# A nanobody against a bacterial Mov34/MPN/PAD-1 family protein

The starting design is a 126-residue nanobody that rests its CDR3, part of CDR2 and a framework face against a bacterial Mov34/MPN/PAD-1 family protein. All structures and binding effects here are predictions, and they may be mistaken.

Target: MIVVPIGASGQRLVFTSAVIEHFEKYQQLRWWQREAGGQLFARLALPEILIEEATGPRPTDWRTRNTYRPNRAAEQLEIANRFSRDLHFIGDWHTHPERVPAPSRTDIESMHEMVRKSAHHFNGFVLTIVGTDPLPRSLYVSVVSGSNMFPLSATKPIQ

Starting nanobody: QVQLVESGGGLVQAGDSLRLSCAASGRGFSDYAMGWFRQALGKEREFVAVISGDGGEAYYTDSVKGRFTISRDNAKNTVYLQMNSLKPEDTAVYYCARGQSANVISFLLGVNNYYWGQGTQVTVSS

In silico complex, binder last:
């Protein structure tokens, strides 16, 4: 598992082994592999936010080498289904074909649009990007909080 | 322009109860999730509890579950923390915090995007 602290307030994201395996399954290690993505769901064992499931890609999602467009109806169904099991939607993930990823302009614009549509400023929403280097090196994590994006760093990889 | 003022702290013995209050100024109190954090001497500030803007959802750090209850009175612009069965490890300065939306998940994911009170000391002796 991979632990990512959220600022200095003691909360931390915990990417479980199951989620790390899911990311590894979809890493774009070969030139023909399409961009993958989906949603992240967490169980609250505060101060830990346990990311226990990563969904997607779905057969109905649109995917190219450099593009991922989720089926929005499927996303809403996923959120409702997980909530009934005490799993909370906290953000999304997708892959990049680069070794150590950074968010694209499109990634940044999409996150800002999500914040604007929430009627009020968010305190936080998680963006995760998976590159091609071994995890955790290829794991980009940030939180969108208010109108700002805050990159986060893993404290201790567990191999 | 939001101001948050905590009260109700004090010195108590293990097993005792205290109720903290946080009065908020400004408009739209019910539009915002409210929470409590605490900071023990020599430690980093840690999350304790959060309640949604309408009061319908509340979450607690595991070490206080079953002992602490967060509540709010939106007519009085006040959030409360009822602390029962206090232990010496609960000794800390307790801070009230206001989020940026009514949503508790968004509150929990926050990074330095809170309005803070001045804090109130709670000391639990054995």
């Amino acid at each position: 598992m991979i632990v990512v602290p959220i600022g200095a307030s003691g909360q931390r994201l915990v990417f479980t082994s199951a989620v790390i395996e899911h990311f590894e399954k979809y890493q774009q290690l070969r030139w023909w592999q399409r961009e993958a993505g989906g949603q992240l769901f967490a169980r609250l064992a505060l101060p830990e936010i346990l990311i226990e499931e990563a969904t997607g890609p779905r057969p109905t999602d649109w995917r190219t080498r450099n593009t991922y467009r989720p089926n929005r109806a499927a996303e809403q169904l996923e959120i409702a289904n997980r909530f009934s099991r005490d799993l909370h939607f906290i953000g999304d993930w997708h892959t990049h074909p680069e070794r150590v990823p950074a968010p694209s302009r499109t990634d940044i614009e999409s996150m800002h649009e999500m914040v604007r549509k929430s009627a009020h400023h968010f305190n936080g929403f998680v963006l995760t990007i998976v590159g091609t280097d071994p995890l955790p090196r290829s794991l980009y994590v940030s939180v969108v909080s208010g109108s700002n994006m805050f990159p986060l760093s893993a404290t201790k990889p567990i191999q | 322009q939001v101001q948050l003022v905590e009260s109700g702290g004090g010195l108590v013995q293990a097993g005792d109860s205290l109720r903290l209050s946080c009065a908020a100024s400004g408009r739209g109190f019910s539009d915002y999730a409210m929470g409590w954090f605490r900071q023990a001497l020599g430690k980093e500030r840690e999350f304790v509890a959060v309640i949604s803007g309408d009061g319908g959802e509340a979450y607690y750090t595991d070490s206080v579950k079953g002992r602490f209850t967060i509540s709010r009175d939106n007519a009085k612009n006040t959030v409360y923390l009822q602390m029962n069965s206090l232990k010496p490890e609960d000794t800390a300065v307790y801070y009230c915090a206001r989020g940026q939306s009514a949503n508790v998940i968004s509150f929990l994911l926050g990074v330095n995007n809170y309005y803070w009170g001045q804090g109130t000391q709670v000391t639990v002796s054995s």

Numbering is sequential along each chain, with no antibody scheme. In CDR3, L108 lies against target L44 and L46, L109 against target G124 and V126, and V111 against target I6, V143 and F150. Nearby, the nanobody's F47, Y59, T61 and D62 cover target residues 44 to 46. Each variant is built on the baseline, meaning the best design so far, and all changes are in the nanobody.

## CDR3 and the neighboring CDR2

The first variant combines S106L and L108P. S106 hydrogen-bonds to the backbone of target N123 and G124, while L108 adds a backbone hydrogen bond with target Q11 to its hydrophobic contacts. The pair ranks far worse, with no reliable pose. Leucine has no hydroxyl and proline no backbone NH, so either could disrupt the loop's attachment.

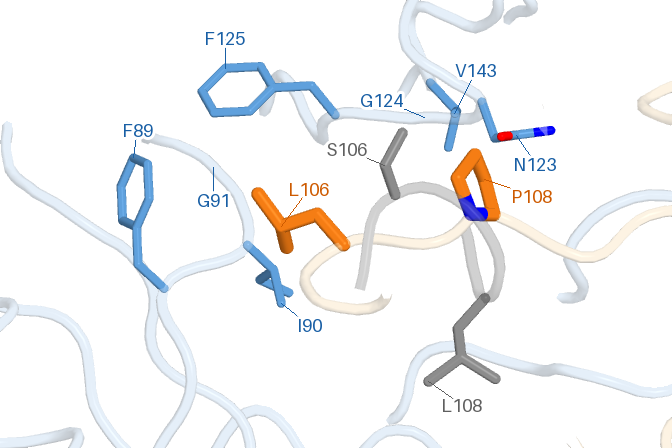
S106L and L108P overlaid on the earlier pose near target I90, N123 and G124, with old side chains gray, new ones orange and target residues blue. Each close-up shows one of several predicted models, with close polar atoms joined by dashes; some don't hold up in repeat predictions, and the text doesn't count them.

Next come Y59G, I105L and F107L. Y59 touches target L44 and H88, I105 also meets H88, and F107 has no steady partner. This variant underperforms badly in silico and cannot be placed confidently. Losing the tyrosine ring is one plausible cause.

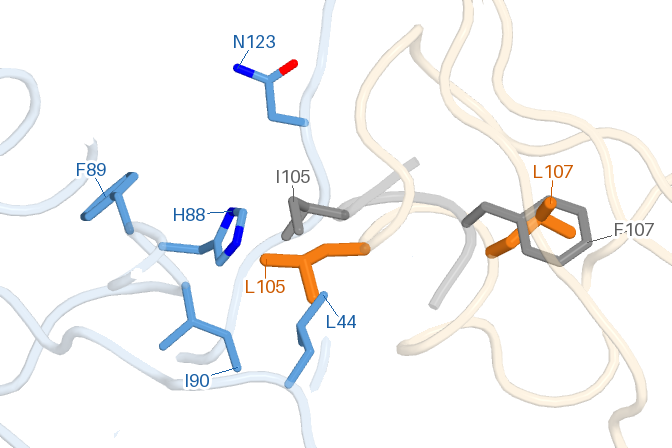
I105L and F107L near target L44, H88 and I90.

E57L, L108K and N113Q replace a glutamate grazing target F83, the leucine on target L44 and L46, and an asparagine grazing target S145. The result ranks much lower, and its pose is uncertain. A charged lysine probably suits that hydrophobic patch poorly.

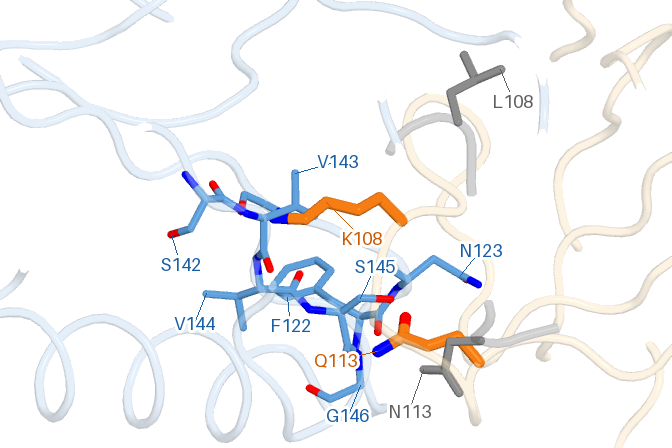
L108K and N113Q overlaid on the earlier pose, with target N123, F125 and S145.

Q100N, I105T and S106I alter a residue with no steady contact, the contact with target H88, and the serine bonded to the target backbone. They are expected to hurt greatly, and no dependable pose emerges. Threonine offers less hydrophobic surface, and isoleucine may crowd the serine's site.

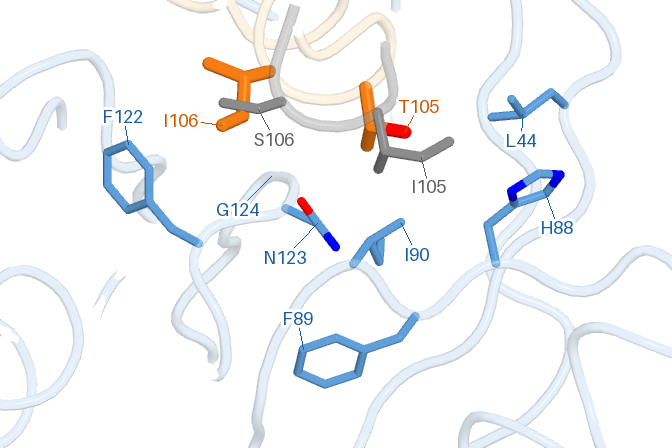
I105T and S106I near target H88, N123 and G124.

In A102S with N113E, the alanine has no steady contact and the asparagine only brushes target S145. This variant ranks better and becomes the baseline. S102 hydrogen-bonds to target H121, while E113 finds no steady partner. L108 gains a backbone bond to target S9, which Y114 now touches too. The new hydroxyl may help, though its effect is not isolated.

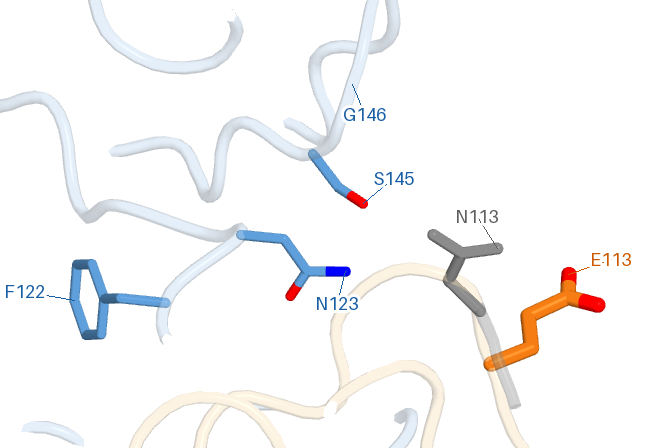
N113E near target N123, S145 and G146.

## Around target G124 and V126

Q100S and L109S change a glutamine without a steady partner and the leucine resting on target V126. The variant is far inferior by the score and has no trustworthy pose. Serine probably leaves this hydrophobic surface uncovered.

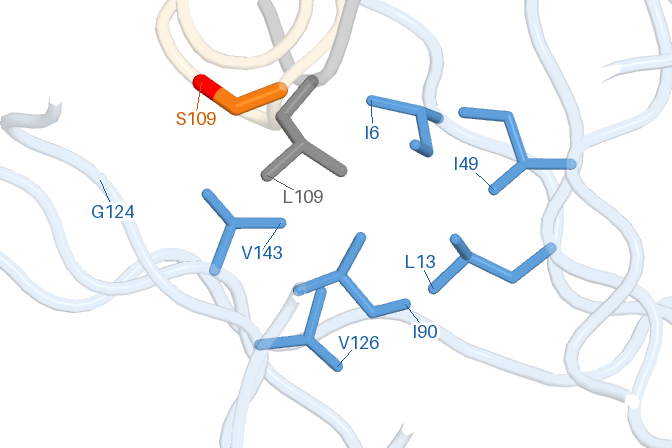
L109S overlaid on the earlier pose near target I90, V126 and V143.

Y59W, S106N and L109I follow. Y59 sits on target L44 and H88, S106 now only skims target residues 122 to 124, and L109 meets target V126. The combination ranks worse. W59 keeps the tyrosine's partners, N106 bonds to the backbone of target N123 and G124, and I109 trades V126 for target I6, I90, G124, F125 and V143. These contacts do not explain the decline.

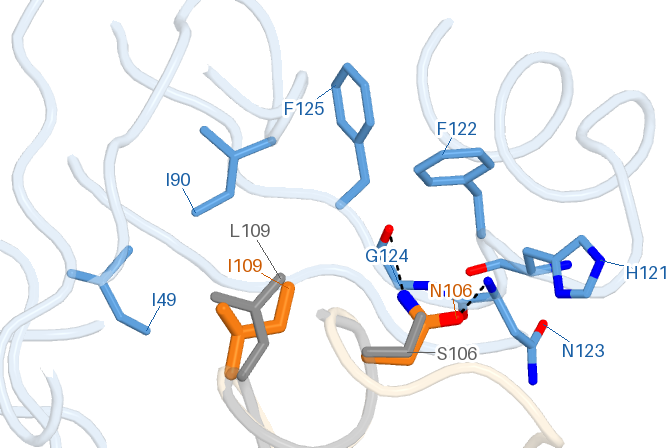
L109I and S106N near target I90, N123, G124 and F125.

Another variant joins Y59I, L109I and G110L, replacing the same tyrosine and leucine plus a glycine that grazes target A8 and S9. It ranks about level, so the baseline stays. I59 keeps only target L44, I109 shifts to target I6, G124 and F125, and L110 makes only glancing contacts. E113 gains a bond to target S145 while D62 loses its backbone bond to target L46, so gains and losses may cancel.

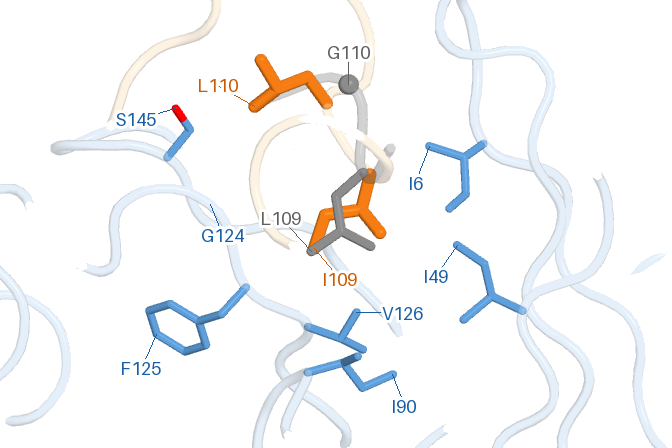
L109I and G110L near target I6, G124, F125 and S145.

S106Y, L109G and Y114W replace residues lying by target N123, V126 and S9, respectively. They rank far lower, without a credible pose. Glycine removes a hydrophobic contact, and the added bulk elsewhere may not fit.

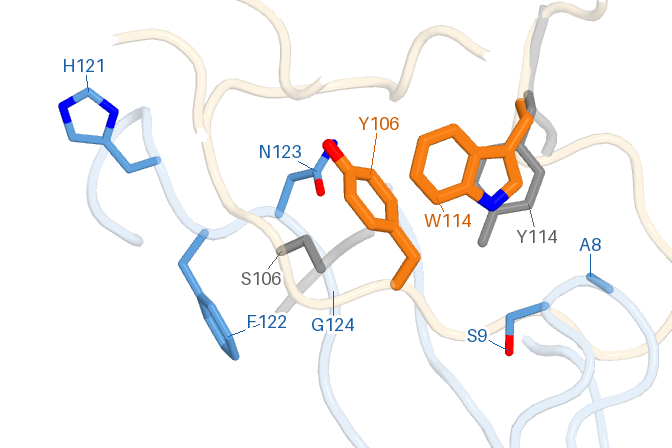
S106Y and Y114W overlaid on the earlier pose near target S9, N123 and G124.

S101N, S102E and L108I alter a light touch on target N123, the bond to target H121, and the leucine against target Q11, L44 and L46. This set underperforms in silico. N101 still grazes N123, but E102 loses H121, and I108 touches target L46 and I49 without reaching L44. Either loss could matter.

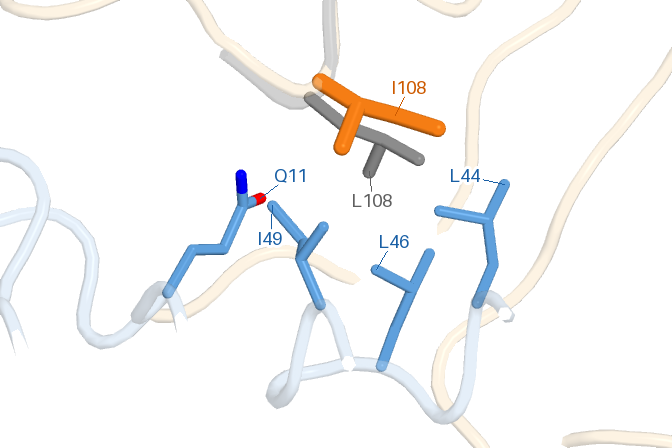
L108I near target Q11, L44, L46 and I49.

## The edge around target V143 and F150

D31N and G56K, at positions with no steady target contact, accompany G110L, whose glycine skims target A8 and S9. The variant ranks higher and is carried forward. N31 and K56 make no steady contacts either, but L110 settles against target N123, G124, V143 and S145. S101 also bonds to target N123, and L108's backbone bond returns to target Q11. Leucine plausibly fills empty space, although it gave no net gain alongside Y59I and L109I.

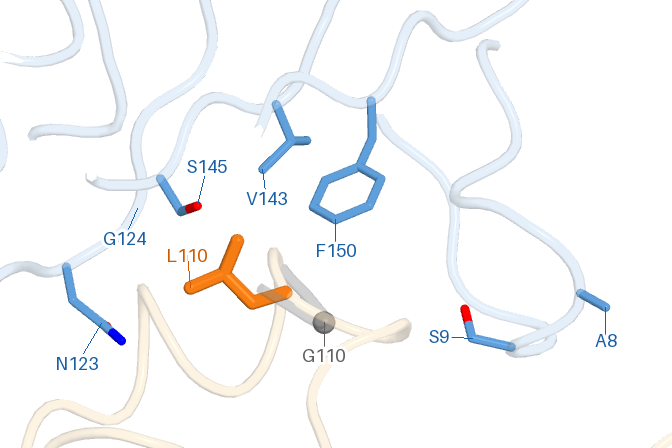
G110L near target N123, G124, V143 and S145.

L108F, L110I and Y114L replace the leucine on target L44 and L46, the newly seated leucine, and a tyrosine brushing target Q11. Together they are expected to hurt substantially. F108 keeps the packing but loses the backbone bond to Q11, I110 only skims its site, and L114 has no steady contact. D62's backbone bond to target L46 also disappears, suggesting that the altered shapes unsettle the wider interface.

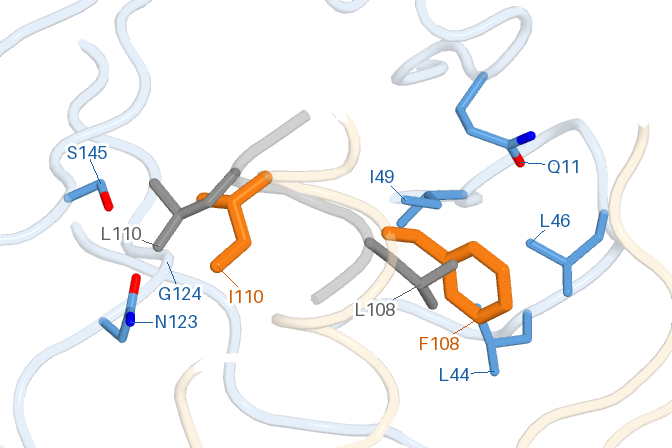
L108F and L110I near target Q11, L44, L46 and S145.

Now consider L110H, N112R and E113D. L110 covers target V143 and its neighbors, N112 touches target F150, and E113 by now meets F150 and bonds to target S145 and N148. The variant is inferior by the score. H110 trades its packing for a backbone bond with target S9, R112 retains F150, and D113 merely grazes target A8. Histidine may be too polar here, and aspartate too short.

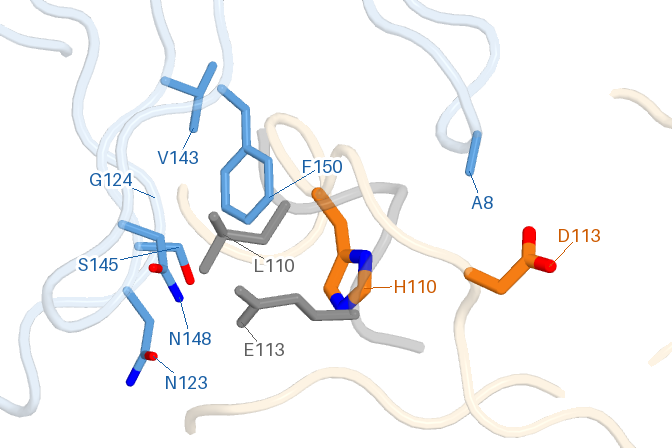
L110H and E113D near target V143, S145, N148 and F150.

S106A, N112D and Y114L change the serine bonded to target N123 and G124, the asparagine on target F150, and the tyrosine grazing target Q11. This variant outperforms the baseline in silico and replaces it. A106 rests on target F125, D112 keeps F150, and L114 has no steady partner. L110 leaves target N123 and G124 and gains V144, while framework R45 forms a backbone bond with target G10. The serine's hydrogen bonds are thus dispensable in this setting, perhaps because a small nonpolar group lets the loop reseat.

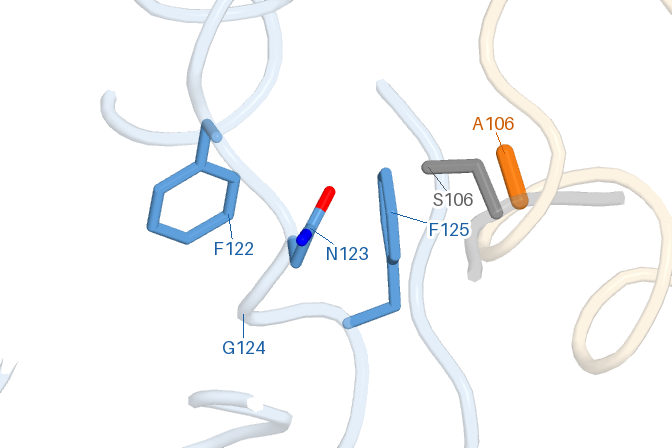
S106A near target F122, N123, G124 and F125.

## Target L44, L46 and F125

Y59L, I105Q and L108Y change three residues that touch target L44. I105 also meets target N123 and F125, and L108 holds target Q11 and L46. The variant ranks much worse. L59 touches target L44 and L46, Q105 turns to the backbone of target N123 and G124, and Y108 extends to target I49 and I90. Both L108's bond to Q11 and R45's bond to target G10 are lost, so the new contacts may come at the cost of the overall fit.

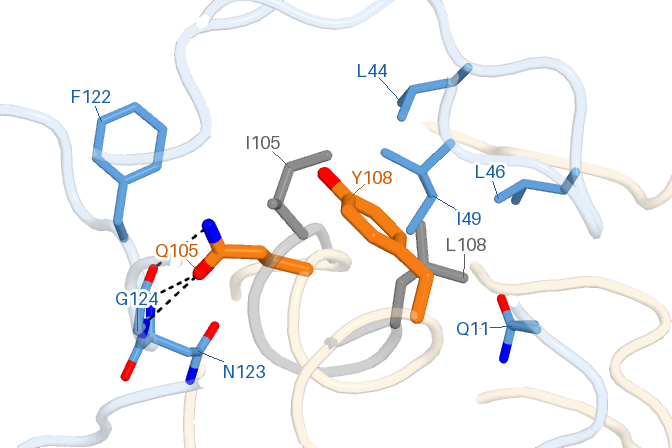
L108Y and I105Q near target L44, L46, N123 and G124.

A106T, L108Y and L110I replace the alanine on target F125, the leucine on target L44 and L46, and the leucine spanning target F125, V143 to S145 and F150. They are greatly inferior by the score, leaving the pose unresolved. Extra bulk or branching near the backbone could obstruct these sites.

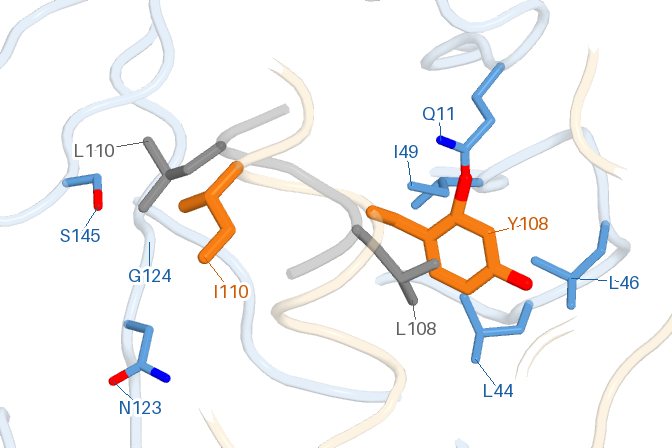
L108Y and L110I near target L44, L46, G124 and S145.

Y59Q, A106L and L109W alter the contacts with target L44, with F125, and with F125, V126 and V143, respectively. The set ranks far lower and yields no convincing pose. The larger CDR3 side chains may compete for room around F125.

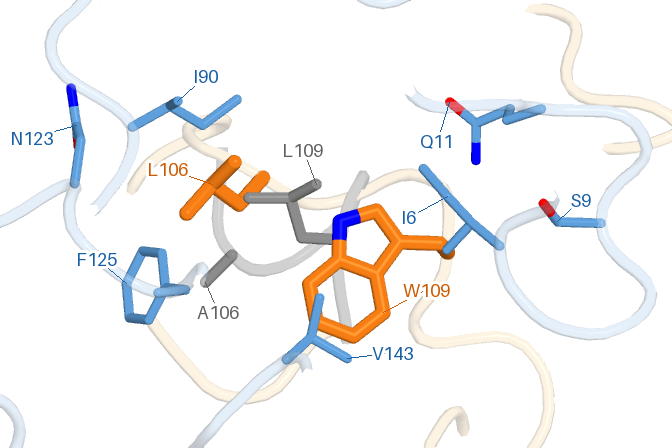
L109W and A106L overlaid on the earlier pose near target I90, F125 and V143.

## The whole interface

The best design carries D31N, G56K, A102S, S106A, G110L, N112D, N113E and Y114L. It ranks far better than the start, and its predicted interface is confident.

Final nanobody: QVQLVESGGGLVQAGDSLRLSCAASGRGFSNYAMGWFRQALGKEREFVAVISGDGKEAYYTDSVKGRFTISRDNAKNTVYLQMNSLKPEDTAVYYCARGQSSNVIAFLLLVDELYWGQGTQVTVSS

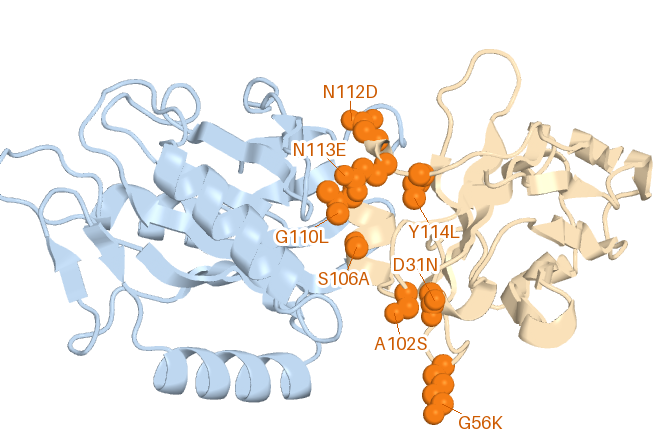
The final complex, with the target pale blue, the nanobody pale orange and side chains that differ from the start as orange spheres.

Because changes came in groups, preferences at single positions are inferences. The predictions favor a hydrophobic CDR3 core: I105 and L108 on target L44, L109 on target F125, V126 and V143, L110 reaching target V143 and F150, and V111 on target I6. Position 106 seems to need a small side chain, with alanine against target F125. At the rim, glutamate at 113 bonds to target S145 and N148, and N103 bonds to target F122 and N123. Y59 covers target L44, while framework residues 45, 47, 61 and 62 hydrogen-bond to the backbone of target S9, G10 and L46.

The predictions argue against replacing L108, enlarging position 106, putting a tiny or very large residue at 109, or swapping L110 for isoleucine or histidine. They favor side chains that fit these sites while preserving the backbone hydrogen bonds around them.